The target is the RCK C-terminal domain of the Trk system potassium uptake protein TrkA from Halomonas elongata.

Target sequence: VNVHSLRRGAAEAIEAIAHGDTQSSKVVGRAIGDIDLPSGTTIGAVVRGKEVLIAHDDVVVESGDHVILFVIDKRRIRDVERLFQV

Starting nanobody, numbered sequentially along the chain: QVQLVESGGGLVRTGGSLRLSCAASGSISNFKTMKWYRQAPGLQREWIATIFRRSKNEYASSVEGRFTGSRENEETVYLYLNNLEPEDTAVYYCEVYVGRGAEDYWGQGTQVTVSS

Every structure and binding outcome here comes from prediction, and none is measured.

## Step 1: Positions 54 and 97

Problem: The starting binder has no reliable placement on the target, so its contacts are unknown. What does R54M+Y97P, in CDR2 and CDR3, do?

Solution: The pair is predicted to be harmful. The variant also lacks a dependable pose, so contacts cannot explain the decline. The starting design remains the incumbent, the best so far.

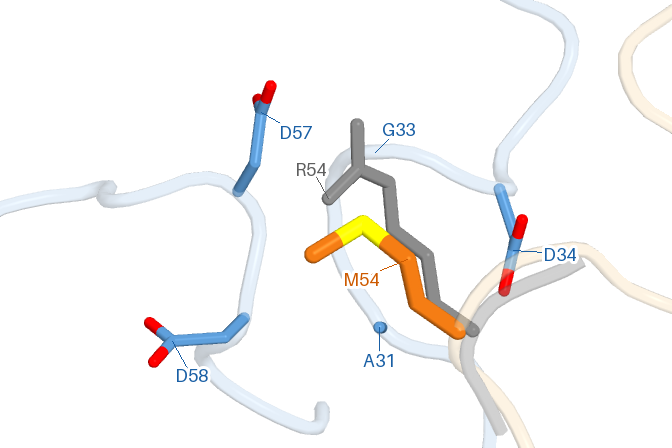
R54M is shown with the old side chain gray, the new one orange, and target Ala31, Gly33, Asp34, Asp57 and Asp58 blue. Each close-up shows one of several predicted models, with close polar atoms joined by dashes; the text follows the consensus of the predictions, so the two can differ.

## Step 2: Positions 33 and 52

Problem: Binder Thr33 and Phe52 have no assignable partners. What happens when T33Y+F52L adds an aromatic ring to CDR1 and removes one from CDR2?

Solution: Predicted affinity stays about level. The binder's position is still uncertain, and neither replacement is kept.

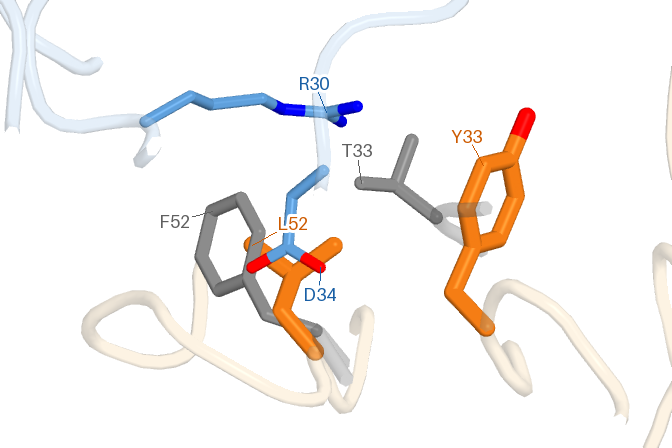
F52L and T33Y appear with target Arg30 and Asp34.

## Step 3: Positions 54 and 99

Problem: R54K+G99V preserves a positive charge in CDR2 and gives a CDR3 glycine a branched side chain. With the old contacts unknown, how does it fare?

Solution: It is expected to hurt. No trustworthy complex emerges to show why, and the incumbent stays.

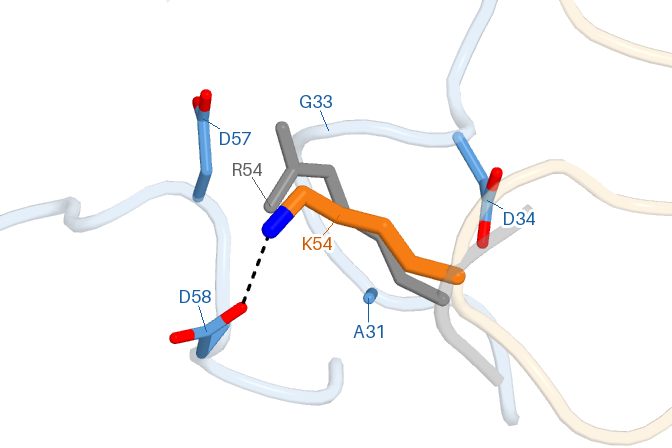
R54K is drawn with target Ala31, Gly33, Asp34, Asp57 and Asp58.

## Step 4: Position 31

Problem: Binder Phe31, in CDR1, has no established contact. Does adding a hydroxyl through F31Y matter?

Solution: Predicted affinity falls, and the replacement is dropped. The pose remains unresolved, as does the cause.

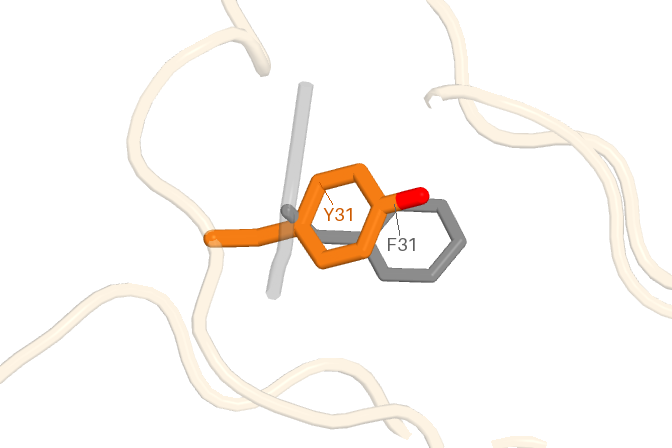
F31Y is shown with the old binder laid onto the new pose and no target residue near enough to draw.

## Step 5: Position 97

Problem: Y97N trades the ring of binder Tyr97, whose partners are undefined, for a small amide. What follows?

Solution: The replacement is predicted to be damaging and is not kept. The ring may be useful, but neither design is placed well enough to say how.

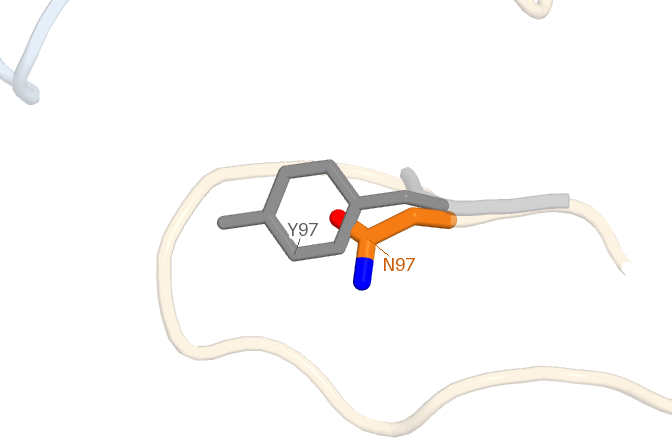
Y97N is shown with the old binder overlaid on the new pose and no target residue within drawing range.

## Step 6: Positions 52 and 100

Problem: Neither binder Phe52 nor Arg100 has a known partner. What comes of F52M+R100E, which puts a flexible side chain in CDR2 and reverses a charge in CDR3?

Solution: Predicted affinity rises sharply, and this design becomes the incumbent, now with a credible pose. Binder Met52 rests against target Arg30 and Asp34. Binder Glu100 forms a salt bridge with target Arg76 and hydrogen bonds to the side chain and backbone of target Ser39.

An acid plausibly suits this spot, where arginine could be repelled by target Arg76, although the negative target Asp79 is also close. The replacements arrive together, so neither earns sole credit.

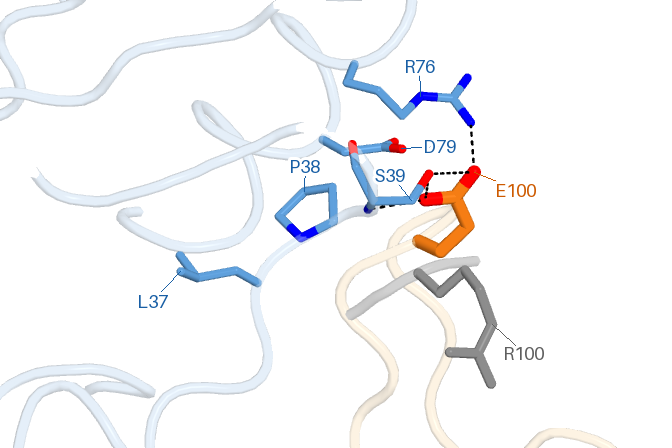
R100E appears among target Leu37, Pro38, Ser39, Arg76 and Asp79.

## Step 7: Positions 33 and 58

Problem: Binder Thr33 hydrogen bonds to target Arg30 and the Asp34 backbone, while its own backbone bonds to target Asp36. Binder Glu58 hydrogen bonds to target Thr22. What does T33I+E58A do?

Solution: The pair is predicted to be very harmful and is discarded. The binder no longer has a definite placement, perhaps because neither new side chain can make hydrogen bonds.

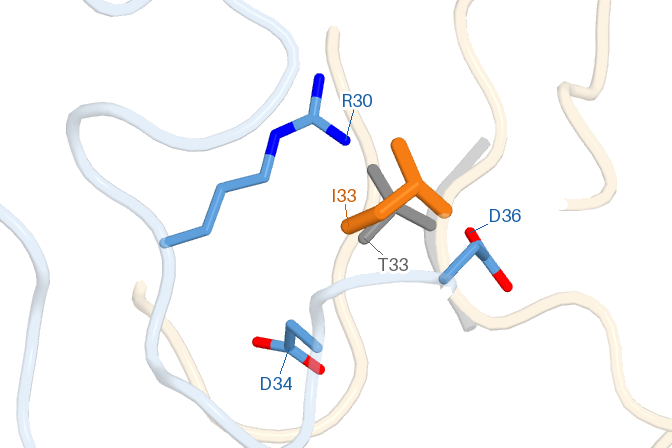
T33I is drawn with target Arg30, Asp34 and Asp36.

## Step 8: Positions 35 and 100

Problem: Binder Lys35 bonds to the backbone of target Gln23 but lies near the like charge of target Arg30. Binder Glu100 engages target Ser39 and Arg76. How does K35G+E100W fare?

Solution: Predicted affinity falls steeply, and the incumbent holds. The pose becomes uncertain. Any relief from repulsion is probably outweighed by giving up hydrogen bonds and the salt bridge.

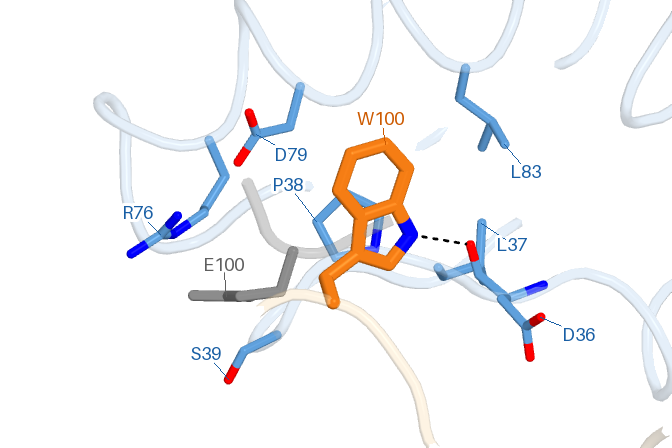
E100W is shown with target residues including Asp36, Ser39, Arg76 and Asp79.

## Step 9: Positions 97 and 100

Problem: Binder Tyr97 lies against target Lys26 and Leu83, and binder Glu100 pairs with target Arg76. What is the effect of Y97S+E100Q?

Solution: It is expected to hurt badly and is set aside. No reliable interface remains. Serine lacks the ring's packing surface, and glutamine keeps glutamate's shape without its charge, so either loss could be responsible.

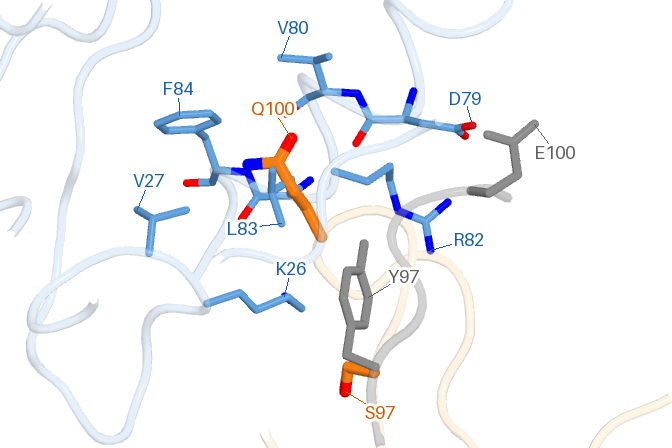
E100Q and Y97S are laid onto the earlier design's pose, with target residues including Lys26, Asp79, Arg82 and Leu83.

## Step 10: Positions 52 and 101

Problem: Binder Met52 touches target Arg30 and Asp34, and the backbone of binder Gly101 bonds to target Asp79. What if both become serine, in M52S+G101S?

Solution: The pair is predicted to be tolerated, with no clear gain, and is not carried forward. Binder Ser52 hydrogen bonds to target Arg30 and still touches Asp34, while binder Ser101 finds no lasting partner.

Among other shifts, binder Glu58 gains a salt bridge to target Arg30, binder Thr33 loses its hydrogen bond to that arginine, and binder Lys32 leaves target Asp36. Gains and losses may cancel.

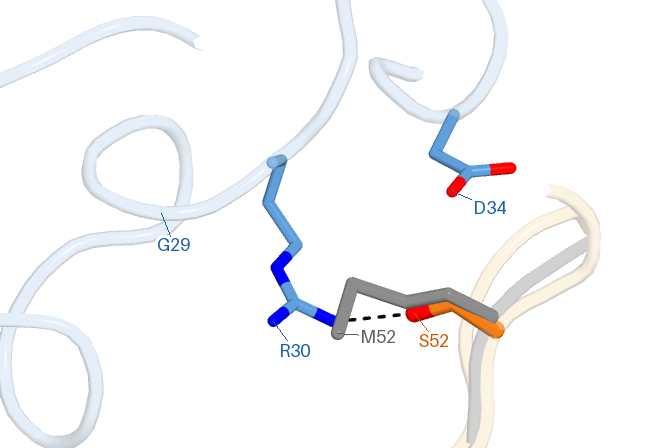
M52S appears with target Gly29, Arg30 and Asp34.

## Step 11: Positions 32 and 100

Problem: Binder Lys32 sits against target Asp34 and Asp36, and binder Glu100 bonds to target Ser39 and Arg76. What does K32R+E100Y bring?

Solution: The combination is predicted to be severely damaging, leaving the incumbent in place. The binder's position is again unclear. Every step that removes its Glu100 shares this result, which suggests the acid matters, though each includes another replacement.

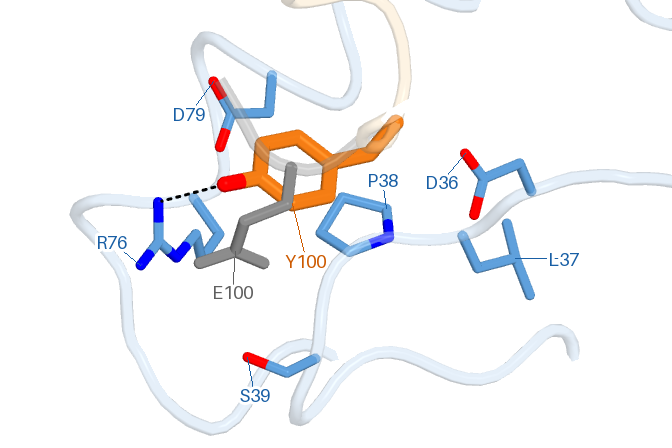
E100Y is drawn with target Asp36, Leu37, Pro38, Ser39, Arg76 and Asp79.

## Step 12: Position 33

Problem: Binder Thr33 contacts target Arg30, Asp34 and Asp36. How does T33H, with a larger polar side chain, compare?

Solution: Predicted affinity falls a long way, so threonine stays. The variant has no dependable pose. A histidine ring probably cannot reproduce the fit of a small hydroxyl group beside the target backbone. Tyrosine made no evident difference in step 2, but that design had no settled interface to disturb.

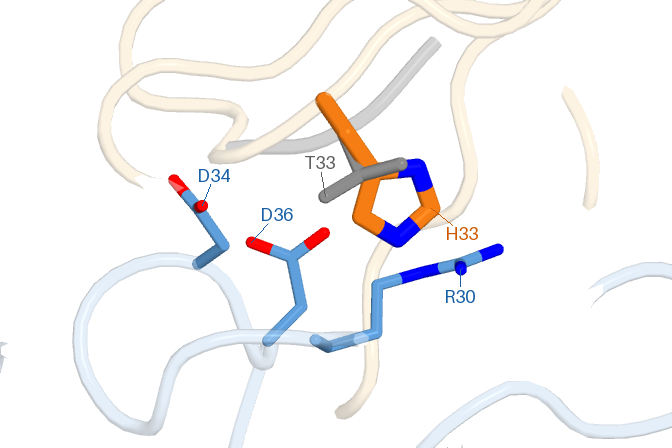
T33H is shown with target Arg30, Asp34 and Asp36.

## Step 13: Position 53

Problem: Binder Arg53, in CDR2, reaches target Asp34 only through a backbone hydrogen bond. What happens when R53Q removes its charge?

Solution: The replacement is predicted to be helpful and joins the incumbent. Binder Gln53 keeps the backbone bond, and binder Lys32 now also touches target Ile35. These contacts do not clearly explain the gain, which may be indirect.

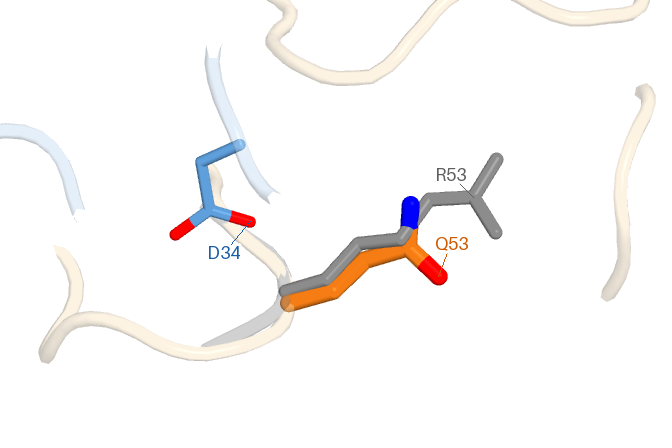
R53Q appears with target Asp34.

## Step 14: Positions 52 and 58

Problem: Binder Met52 leans on target Arg30 and Asp34, and binder Glu58 hydrogen bonds to target Thr22. What results from shortening both through M52S+E58D?

Solution: The pair is predicted to be advantageous and gives the new incumbent. Binder Ser52 hydrogen bonds to target Arg30, and binder Asp58 forms a salt bridge with it while still touching target Thr22. Binder Thr50 and Ser55 also close against that arginine. Binder Lys35 gains a bond to the target Ser25 backbone, while binder Lys32 lets go of target Ile35 and Asp36.

Shorter polar side chains may let CDR2 fit more snugly around target Arg30. M52S brought no net gain in step 10, so it cannot be credited alone.

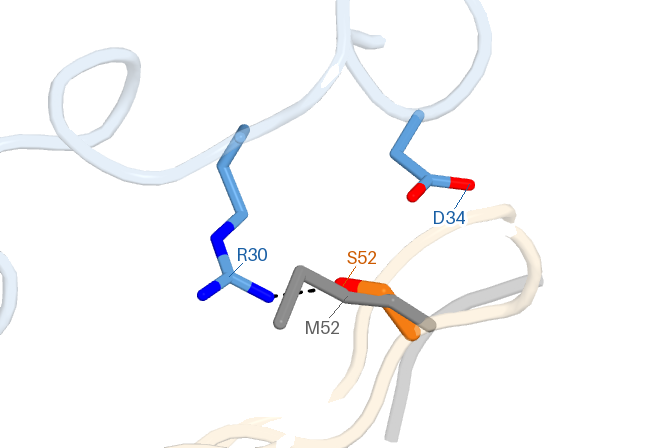
M52S is drawn with target Arg30 and Asp34.

## Step 15: Positions 50 and 55

Problem: Binder Thr50 and Ser55 both touch target Arg30, and the serine hydrogen bonds to target Asp34 and the Ala31 backbone. What does T50K+S55Y do?

Solution: It is expected to hurt greatly and is rejected. Binder Lys50 brings positive charge close to target Arg30. Binder Tyr55 lies over target Ala31, Gly33 and Asp34 without serine's hydrogen bonds, and binder Ser52 loses its contacts. Repulsion and crowding are both plausible causes.

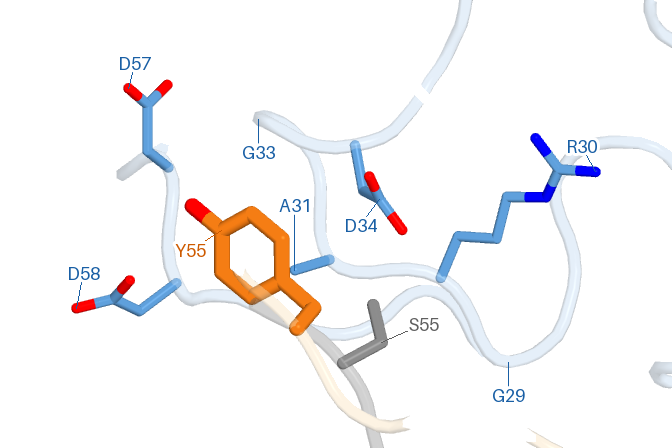
S55Y is shown with target residues including Arg30, Ala31, Gly33 and Asp34.

## Step 16: Positions 35 and 55

Problem: Binder Lys35 bonds to the target backbone at Gln23 and Ser25, and binder Ser55 bonds to target Ala31 and Asp34. How does K35R+S55D fare?

Solution: Predicted affinity falls heavily, and the incumbent is unchanged. Binder Arg35 bonds to the target backbone at Thr22 and Gln23 but approaches the positive target Lys26. Binder Asp55 keeps the backbone bond to target Asp34 while setting acid beside acid. Either meeting of like charges could contribute.

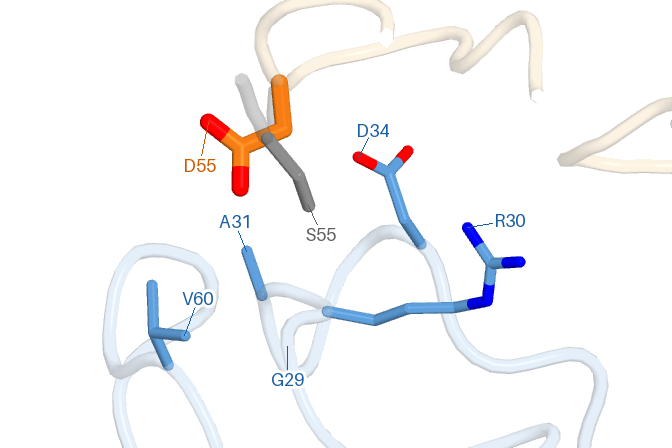
S55D appears with target Gly29, Arg30, Ala31, Asp34 and Val60.

## Step 17: Positions 52 and 99

Problem: Binder Ser52 contacts target Arg30 and Asp34, while the backbone of binder Gly99 hydrogen bonds to target Asp36. What follows from S52Q+G99K?

Solution: The pair is predicted to be highly damaging and is not adopted. Binder Gln52 still bonds to target Arg30, but binder Thr50 and Ser55 lose touch with that arginine. Binder Lys99 lies along target Asp36, Leu37 and Pro38 without glycine's backbone bonds. The longer side chains may prevent a close approach.

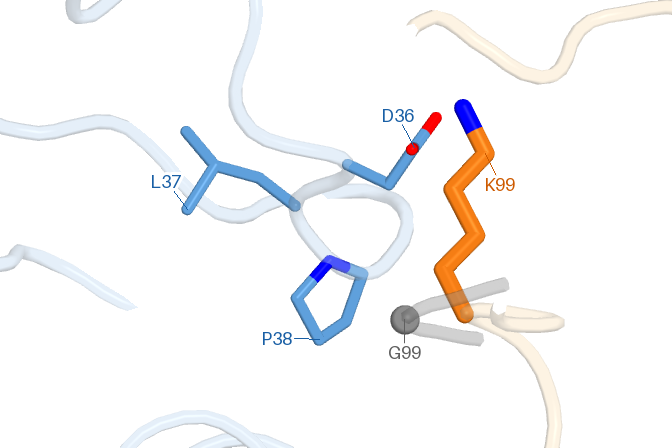
G99K is drawn with target Asp36, Leu37 and Pro38.

## The resulting design

The best design overall is the incumbent from step 14, which carries F52S+R53Q+E58D+R100E. Its predicted affinity is far above the start's, and its interface is modelled with confidence.

Final sequence: QVQLVESGGGLVRTGGSLRLSCAASGSISNFKTMKWYRQAPGLQREWIATISQRSKNDYASSVEGRFTGSRENEETVYLYLNNLEPEDTAVYYCEVYVGEGAEDYWGQGTQVTVSS

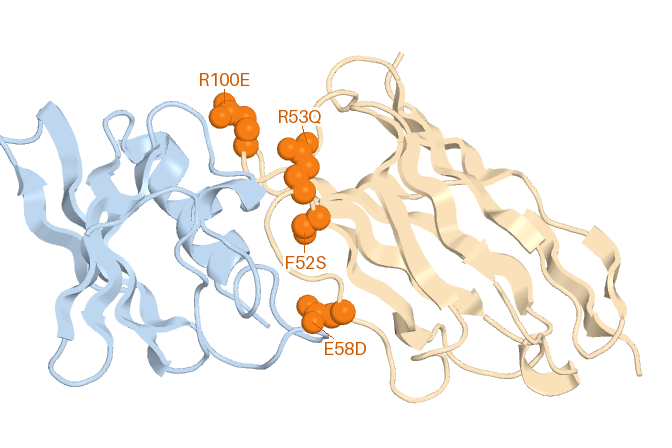
The whole final complex shows the target in pale blue, the binder in pale orange, and side chains that differ from the start as orange spheres.

## What does this target want from a binder?

The predictions favor a close, largely polar fit around target Arg30, Asp34 and Asp36. In the binder's CDR2, that means small hydroxyl side chains at 50, 52 and 55, an aspartate at 58 to pair with target Arg30, and glutamine over arginine at 53. Binder Arg54 supplies salt bridges to target Asp57 and Asp58. In CDR1, the compact Thr33 and the long Lys35 hydrogen bond to the target backbone.

In CDR3, the favored pattern is an acid at 100 facing target Ser39 and Arg76, glycine at 99 beside target Asp36, and an aromatic ring at 97 against target Lys26 and Leu83.

The predictions argue against bulk at binder positions 33, 55 and 99, positive charge at 50, negative charge at 55, and loss of the acid at 100. Most of these preferences rest on paired replacements, so they are firmer as a pattern than at any single position.